# Mutating a nanobody against 7,8-dihydroneopterin aldolase

The starting design was a 113-residue nanobody modelled against 7,8-dihydroneopterin aldolase, a folate-pathway enzyme, from Gammaproteobacteria. All structures and binding effects here were computed, and only experiments could confirm them.

Target sequence: MDCVFIEGLEVEAIIGVLDWERTVEQRLLVDLDLGWDNRRPATSGALEDALDYAAVAGVARDCLREGRFHLLETAAEELASVLNERFGVTYRRIVLRKPGAVPGTKSVGVTIVRGGEA

Starting nanobody: QVQLVESGGGLVQPGRSLRLSCAASGYTFSKRAMAWYRQAPGKQRELVASIFSSGNTNYADSVKGRFTISRDNGKNTVYLQMNSLKPEDTAVYYCNVRFDDYWGQGTQVTVSS

Modelled complex:
């Protein structure tokens, strides 16, 4: 499946359920794999046929910053909905990581995959 | 198609309250953040309040403590309770699906003695 991807998008956000987490921004790393027929823009040469990955990155950053989510699962799910509805992307693989959130780990996080959702 | 219909605007005296409503359809309301924006004559449209699917809310500094955004997912409706209204709150208030270009037609709020 053809995809457009974003790898390693850094977002400073309030995330988590602990009292200190509600007042201190943490760094999130975001990976996105978004289904897109790249043959269309390759053939047409038209920018409007391509998925605007700069816009995707901006929307993802703003959603995660503004949402002040308690759970990564909730954050990922709302982001998945936004990407589907705003950009018309059906297949979405979203990885959200909290680097260093658990001592002794490189990161912890969630992965969700949504595809074929109407 | 997405439809957003605002209601509840009007003319009120300073210090009074109004409650705005926005009925939404054409998308999965419960999964999307919703927002109220306002635009006064000669000014840029500004974000007033937003509410995410999680229930988390954000407010502009100028309205904190006076305005409350809420939602009813059973009725696909978002609300803005506006207390202690001031003349500077006079504006057209717009409902918006946050991070998207879906807007209502707006409802006028005028705060004047």
């Amino acid at each position: 499946m053809d995809c457009v991807f974003i790898e390693g998008l850094e977002v400073e956000a309030i995330i988590g359920v602990l009292d200190w987490e509600r007042t201190v921004e943490q760094r999130l790393l975001v990976d996105l794999d978004l289904g897109w027929d790249n043959r269309r823009p390759a053939t047409s040469g038209a920018l409007e046929d391509a998925l605007d990955y700069a816009a995707v990155a901006g929307v993802a950053r703003d959603c995660l910053r503004e949402g002040r989510f308690h759970l990564l699962e909730t954050a990922a799910e709302e982001l998945a909905s936004v990407l589907n509805e705003r950009f018309g992307v059906t297949y979405r693989r979203i990885v959200l990581r909290k680097p260093g959130a658990v001592p002794g780990t490189k990161s912890v996080g969630v992965t969700i995959v949504r595809g074929g959702e109407a | 198609q997405v439809q957003l219909v605002e209601s509840g605007g009007g003319l009120v005296q300073p210090g009074r309250s109004l409650r705005l409503s926005c009925a939404a359809s054409g998308y999965t309301f419960s999964k999307r953040a919703m927002a109220w924006y306002r635009q006064a004559p000669g000014k840029q449209r500004e974000l007033v309040a937003s509410i995410f699917s999680s229930g988390n809310t954000n407010y502009a500094d100028s309205v904190k403590g006076r305005f409350t955004i809420s939602r009813d997912n059973g009725k696909n409706t978002v609300y803005l309770q506006m207390n202690s209204l001031k003349p500077e709150d006079t504006a057209v208030y717009y409902c918006n699906v946050r991070f998207d270009d879906y807007w209502g037609q707006g409802t006028q709020v005028t705060v004047s003695s």

Residues are numbered sequentially along each chain, without an antibody numbering scheme.

The nanobody's three binding loops lay across two helical stretches of the target and the loop between them. In CDR1, Lys31 and Arg32 formed salt bridges with target Glu77 and Glu85. In CDR2, Phe52 rested between target Glu66 and Glu78, beside Phe69. In CDR3, Arg98 paired with target Glu66, Phe99 lay against the helical surface around Cys63, and Asp100 met Arg86.

Each mutant was made from, and compared with, the best design so far, called the working design.

## 1. Position 28

Threonine 28, a CDR1 residue that only grazed target Glu85, was changed to histidine. The prediction was essentially no change in binding. His28 formed a hydrogen bond to Glu85, but such a bond probably gains little where water can serve equally well. The starting design was retained.

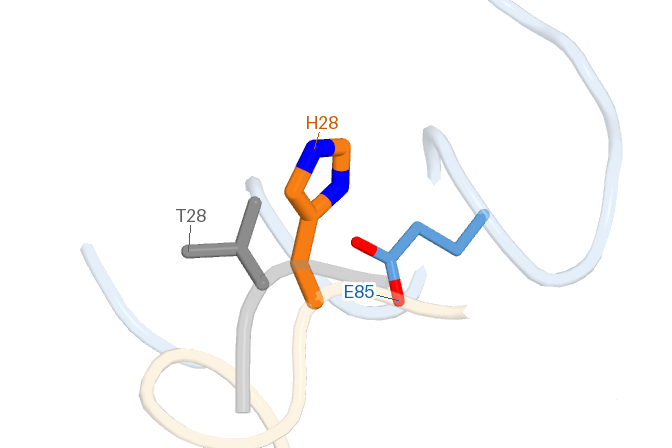
Threonine 28 to histidine beside target Glu85, with the old side chain gray, the new one orange and the target blue. Only one of the repeated predictions is pictured each time, with dashes for its possible hydrogen bonds; the description keeps to bonds found in a majority of the models.

## 2. Positions 33 and 58

Alanine 33 to serine was combined with asparagine 58 to glycine. The backbone of Ala33 in CDR1 had hydrogen-bonded to target Glu78, and Asn58 in CDR2 to the backbone of target Glu66. In silico, affinity declined sharply, and the mutant could not be placed reliably. Glycine removed a hydrogen-bonding side chain, a plausible cause, although the serine may also have contributed.

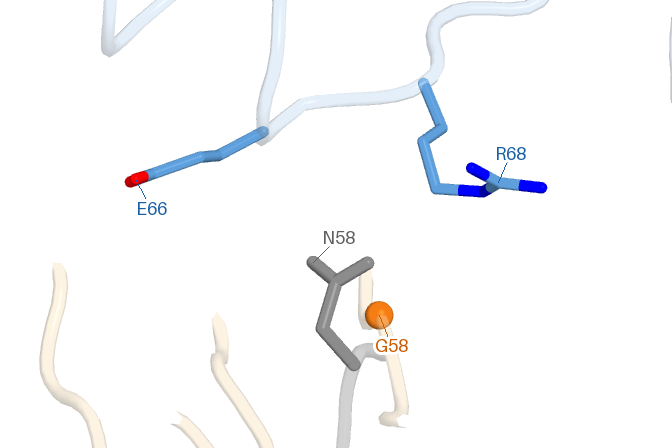
Asparagine 58 to glycine, with target Glu66 and Arg68.

## 3. Position 100

Aspartate 100 in CDR3, which lay against target Arg86, was changed to threonine. Against the working design, predicted binding was about a tie. Thr100 merely brushed target Glu85. At target Glu66, the binder's Ser50 gained a hydrogen bond while Phe99 lost contact. The acid appeared dispensable in this setting, but with no gain, Asp100 stayed.

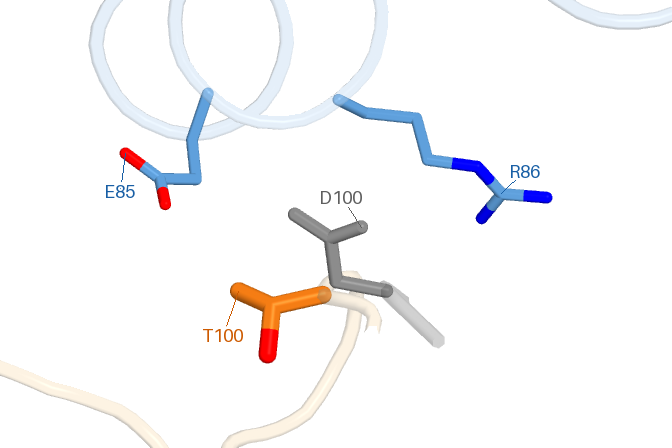
Aspartate 100 to threonine, with target Glu85 and Arg86.

## 4. Positions 27 and 98

This mutant carried tyrosine 27 to valine and arginine 98 to asparagine. Tyr27 in CDR1 had lightly touched target Glu85, while Arg98 had formed a salt bridge with target Glu66. The result was a much worse predicted binder, with no dependable binding orientation. Short, neutral asparagine cannot replace an ion pair, but losing the tyrosine ring might also have unsettled CDR1.

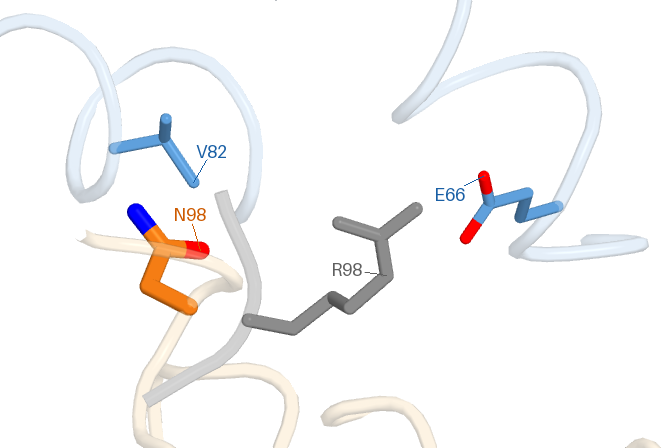
Arginine 98 to asparagine, overlaid on the working design's pose, with target Glu66 and Val82.

## 5. Positions 32 and 98

Arginine 32 to tyrosine accompanied arginine 98 to lysine. Arg32 had lain along target Ser81, Val82 and Glu85, pairing with the last, and Arg98 had paired with target Glu66. Computed affinity fell far below that of the working design, and no convincing complex emerged. Tyrosine removed a positive charge facing an acidic surface, while lysine kept its charge but lacked arginine's reach and forked hydrogen-bonding group. Either could have been responsible.

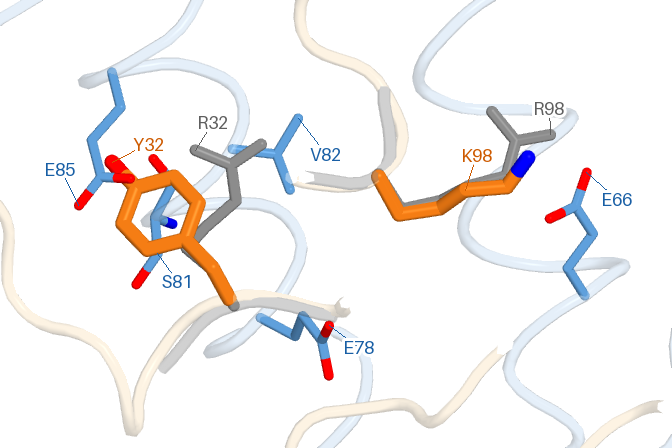
Arginine 32 to tyrosine and arginine 98 to lysine, overlaid on the working design's pose, with target Glu66, Glu78, Ser81, Val82 and Glu85.

## 6. Position 99

Phenylalanine 99 was changed to methionine. Its ring had contacted target Val59, Asp62, Cys63, Glu66 and Val82, and its backbone had hydrogen-bonded to Arg86. The predicted advantage went to the working design by a wide margin, and the mutant's placement was uncertain. Methionine is also hydrophobic, so the loss suggested that this patch needed the breadth and rigidity of a ring.

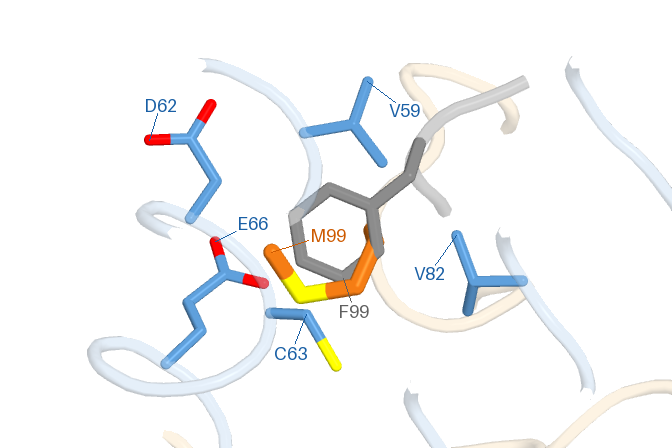
Phenylalanine 99 to methionine, with target Val59, Asp62, Cys63, Glu66 and Val82.

## 7. Position 52

Phenylalanine 52, which touched target Cys63, Glu66, Gly67, Phe69 and Glu78, was changed to proline. This gave a far worse binder in the model, without a trustworthy pose. Proline probably left much of that surface uncovered, and it may also have distorted the start of CDR2.

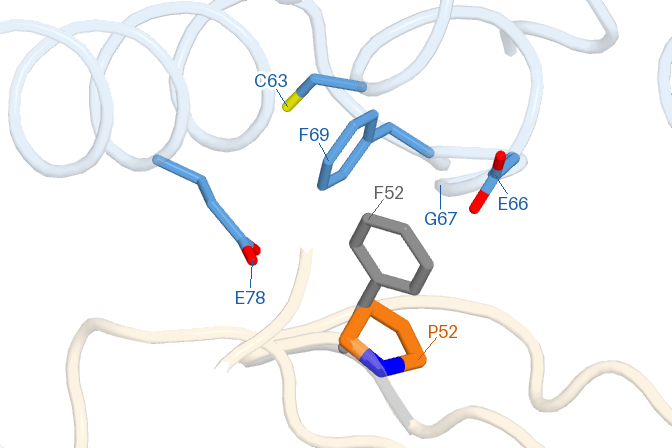
Phenylalanine 52 to proline, overlaid on the working design's pose, with target Cys63, Glu66, Gly67, Phe69 and Glu78.

## 8. Position 53

Serine 53 in CDR2 had hydrogen-bonded to target Glu78 through both its backbone and its side chain. It was changed to valine. In silico, affinity improved over the working design. Val53 kept the backbone bond and packed against Glu78, while the binder's Lys31 gained a backbone hydrogen bond to target Ser81. A glutamate has a nonpolar stem as well as a charged tip, and covering it may have been worth more than the hydroxyl's bond. This mutant became the working design.

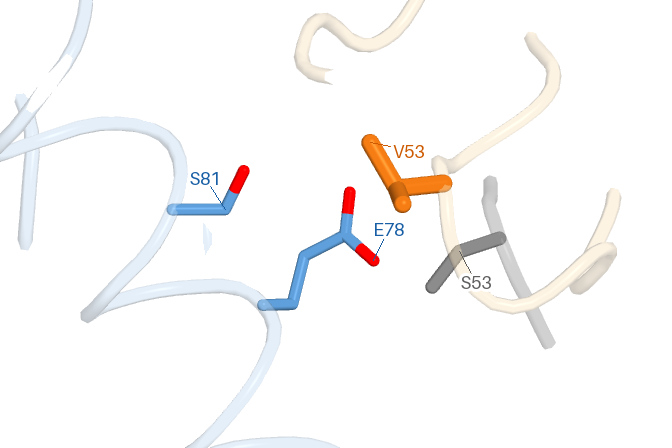
Serine 53 to valine, with target Glu78 and Ser81.

## 9. Positions 32 and 53

Arginine 32 to isoleucine was paired with valine 53 to tyrosine. Arg32 had rested on target Glu85, and Val53 had packed and hydrogen-bonded against target Glu78. The computed comparison strongly favored the working design, and the mutant found no reliable pose. Isoleucine removed a charge near acidic residues, and tyrosine may have been too large, but the two effects could not be separated.

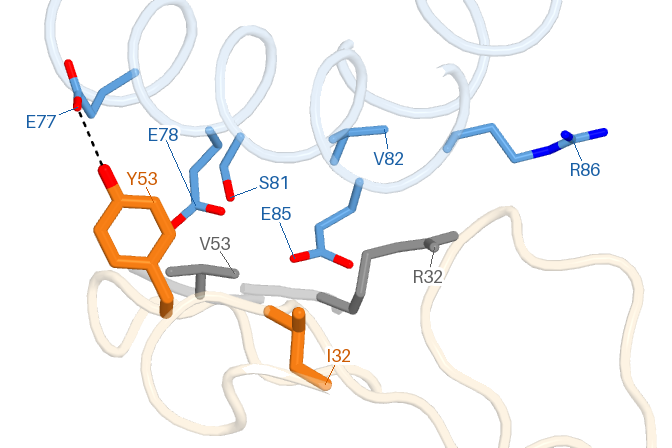
Valine 53 to tyrosine and arginine 32 to isoleucine, with target Glu77, Glu78, Ser81, Val82, Glu85 and Arg86.

## 10. Positions 56 and 100

The mutations were asparagine 56 to tyrosine and aspartate 100 to glutamate. Asn56 in CDR2 had bonded to the backbone of target Gly67 and touched Phe69, while Asp100 now had a salt bridge with target Arg86. The mutant was a worse predicted binder.

Tyr56 kept the hydrogen bond and spread over target Gly67, Phe69 and Thr74. Glu100 touched Arg86 without the salt bridge. New contacts appeared elsewhere, including binder Asp61 with target Arg68, but Phe52 lost target Glu66 and Gly67, and Lys31 lost its bond to Ser81. The binder may have shifted, trading central contacts for peripheral ones.

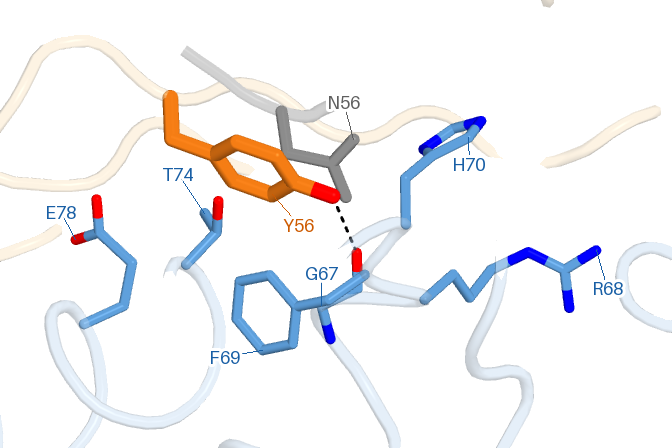
Asparagine 56 to tyrosine, with target Gly67, Arg68, Phe69, His70, Thr74 and Glu78.

## 11. Position 99

Phenylalanine 99, lying against target Val59, Asp62, Cys63 and Glu66, was changed to leucine. Modelled affinity dropped steeply, and the complex was poorly defined. Like methionine, leucine supplied hydrophobicity without a flat ring, reinforcing the inference that shape mattered here.

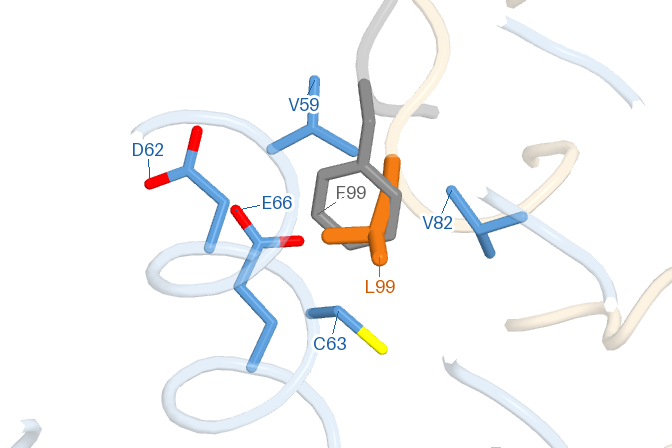
Phenylalanine 99 to leucine, with target Val59, Asp62, Cys63, Glu66 and Val82.

## 12. Positions 31 and 53

Lysine 31 to glutamate was combined with valine 53 to tyrosine. Lys31 had touched target Glu85 and bonded through its backbone to Ser81, while Val53 had sat on target Glu78. The working design held a large predicted advantage, and the mutant had no credible pose. Charge reversal near several target glutamates probably introduced repulsion. Tyr53 had now appeared in two much weaker mutants, though never alone.

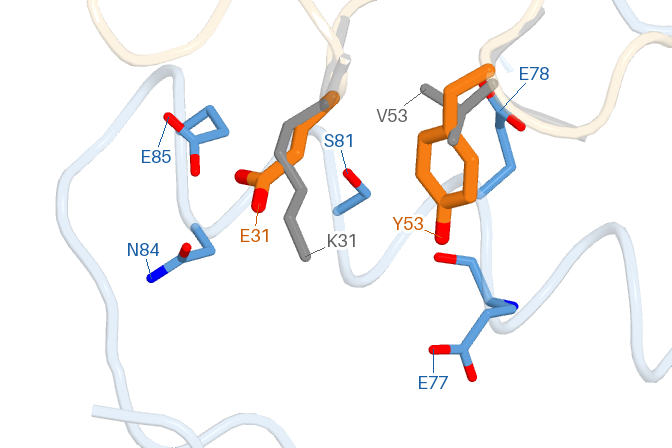
Valine 53 to tyrosine and lysine 31 to glutamate, overlaid on the working design's pose, with target Glu77, Glu78, Ser81, Asn84 and Glu85.

## 13. Positions 56 and 100

Asparagine 56 was changed to aspartate, and aspartate 100 to serine. The old residues had bonded to the backbone of target Gly67 and paired with target Arg86, respectively. Predicted binding was far worse, with no settled orientation. Aspartate cannot donate a hydrogen bond to a backbone carbonyl as asparagine can. The earlier tolerance of Thr100 pointed suspicion toward Asp56, although serine also removed a salt bridge.

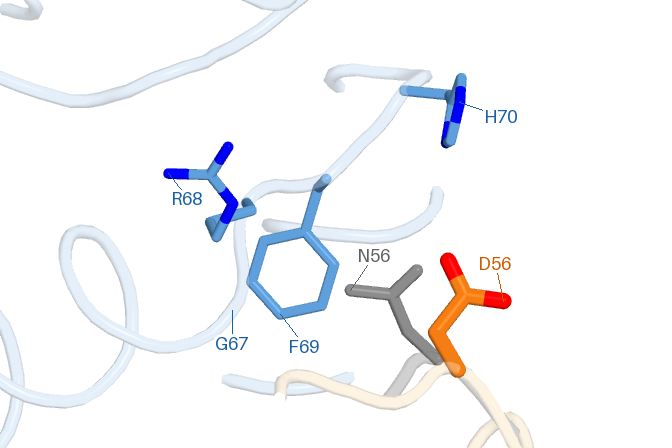
Asparagine 56 to aspartate, overlaid on the working design's pose, with target Gly67, Arg68, Phe69 and His70.

## 14. Positions 53 and 54

Valine 53 to histidine accompanied serine 54 to valine. Both CDR2 residues had made backbone hydrogen bonds to target Glu78, and Val53 had also packed against it. In silico, affinity improved greatly over the working design.

Both backbone bonds survived. His53 reached target Ser81, while Val54 covered Thr74, Glu77 and Glu78. The binder's Thr28 also gained contact with target Glu85, and Asn58 bonded to the backbone of target Gly67. The pair probably fitted the helix more fully while preserving the grip on Glu78, though neither mutation could be credited alone. Both were carried into the new working design.

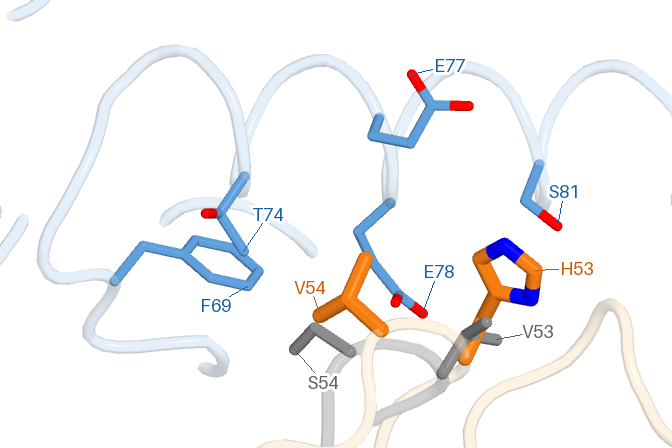
Serine 54 to valine and valine 53 to histidine, with target Phe69, Thr74, Glu77, Glu78 and Ser81.

## 15. Position 52

Phenylalanine 52, now touching target Glu66, Gly67, Phe69 and Glu78, was changed to leucine. In predicted binding, the working design came out far ahead. Leu52 reached only Phe69 and Glu78. The binder's Val54 also lost its packing on Glu78, and Asn56 its bond to Gly67. Together with the proline result, this suggested that the ring both spanned the site and positioned its neighbors.

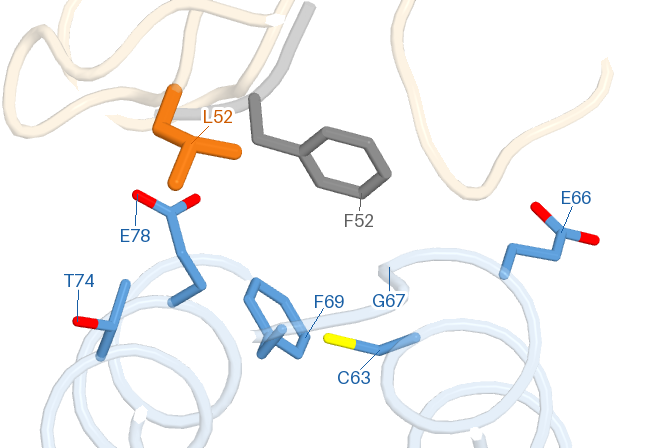
Phenylalanine 52 to leucine, with target Cys63, Glu66, Gly67, Phe69, Thr74 and Glu78.

## 16. Positions 58 and 99

This mutant combined asparagine 58 to aspartate with phenylalanine 99 to tyrosine. Asn58 had bonded to the backbones of target Glu66 and Gly67 and touched Arg68. Phe99 had covered target Val59, Asp62, Cys63 and Glu66. The computed result was a much worse binder.

Asp58 made only glancing contacts. Tyr99 left Val59 and reached Val82, and its backbone bond moved from target Arg86 to Glu66. His53 gained contacts, but the binder's Tyr27 and Thr28 lost target Glu85. Either the missing amide donor or the added hydroxyl could have displaced the binder.

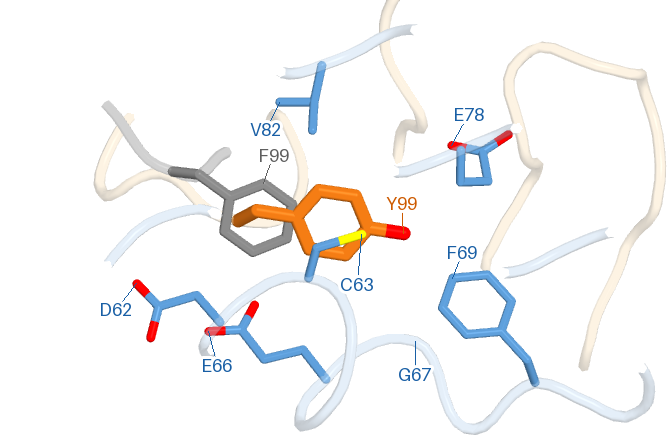
Phenylalanine 99 to tyrosine, with target Asp62, Cys63, Glu66, Gly67, Phe69, Glu78 and Val82.

## 17. Position 54

Valine 54, which covered target Thr74, Glu77 and Glu78 and bonded to Glu78 through its backbone, was changed to proline. Predicted affinity declined sharply. Pro54 only skimmed Thr74, and the binder's Thr28 and Lys31 lost hydrogen bonds to target Glu85 and Asn84. Proline has no backbone NH to offer Glu78, which probably cost the loop an anchor as well as its packing.

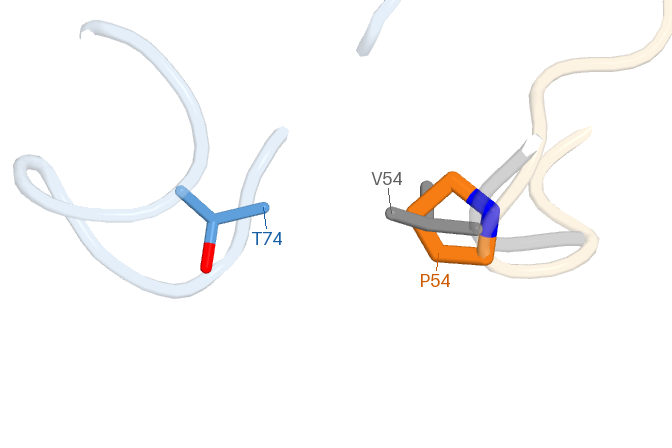
Valine 54 to proline beside target Thr74, with the earlier binder overlaid on the new pose.

## 18. Positions 28 and 33

Threonine 28 to asparagine was paired with alanine 33 to threonine. Thr28 had packed on target Glu85 and bonded to it through its backbone, while Ala33 had only brushed target Glu78. The modelled advantage lay heavily with the working design.

Both new residues hydrogen-bonded to their respective glutamates. However, the binder's Tyr27, Lys31 and Arg32 lost contacts with target Glu85, Asn84 and Val82, respectively. The new bonds apparently came at the expense of CDR1's overall fit.

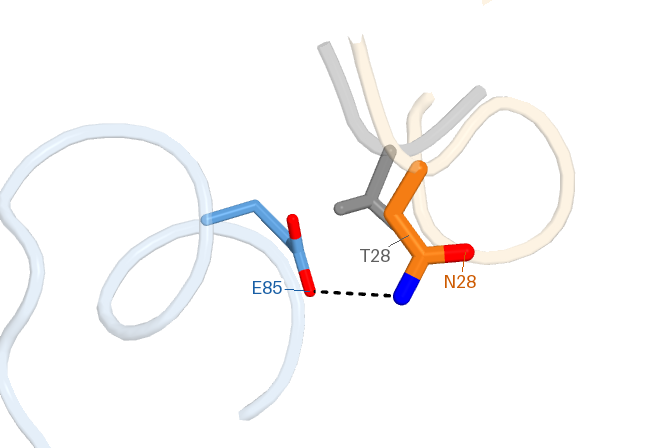
Threonine 28 to asparagine, with target Glu85.

## 19. Positions 28 and 56

Threonine 28 was changed to isoleucine, and asparagine 56 to glycine. Thr28 had engaged target Glu85, and Asn56 target Gly67 and Phe69. The prediction was a far worse binder. Neither new residue kept a stable target contact, and the same three CDR1 contacts disappeared as in the previous mutant. Both mutants had replaced Thr28, hinting that it helped seat this loop, although the loss of Asn56 could also explain the decline.

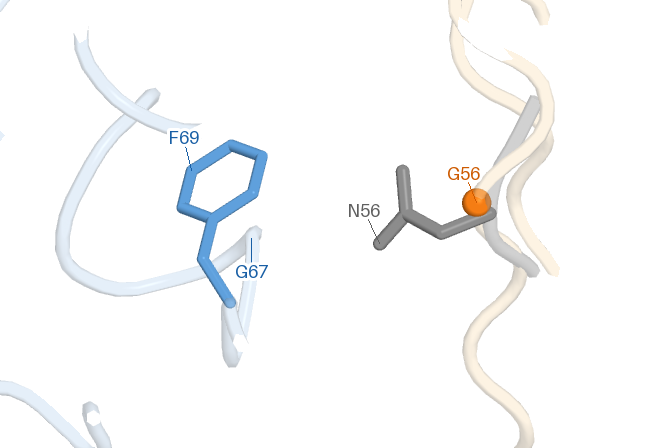
Asparagine 56 to glycine, with target Gly67 and Phe69.

## The final design and what the target favors

The best design was mutant 14, which differed from the start by serine 53 to histidine and serine 54 to valine. It was predicted to bind far better than the starting nanobody, with a confidently modelled interface.

Final nanobody: QVQLVESGGGLVQPGRSLRLSCAASGYTFSKRAMAWYRQAPGKQRELVASIFHVGNTNYADSVKGRFTISRDNGKNTVYLQMNSLKPEDTAVYYCNVRFDDYWGQGTQVTVSS

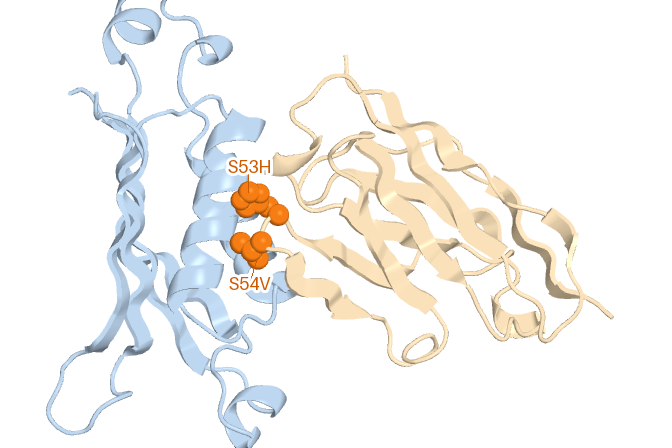
The final complex, with the target pale blue, the nanobody pale orange and the side chains that differ from the start as orange spheres.

The predictions favored phenylalanine at binder positions 52 and 99, one spanning target Glu66, Gly67, Phe69 and Glu78, the other covering Val59, Asp62, Cys63 and Glu66. Every nonaromatic replacement tried was much worse, even as a lone mutation. At positions 53 and 54, they favored histidine and valine together, packing along the target helix while their backbones bonded to Glu78.

Around this core, the models supported positive side chains at 31, 32 and 98 facing the target's glutamates, asparagines at 56 and 58 bonding to its backbone, and Thr28 beside Glu85. That evidence was less certain because it came from double mutants, and histidine at 28 and threonine at 100 were each tolerated in the starting design.

The predictions argued against losing either ring, placing proline at 52 or 54 and, more tentatively, putting tyrosine at 53 or acids at 31, 56 or 58. They favored a closer fit to the helices that left the existing backbone hydrogen bonds intact.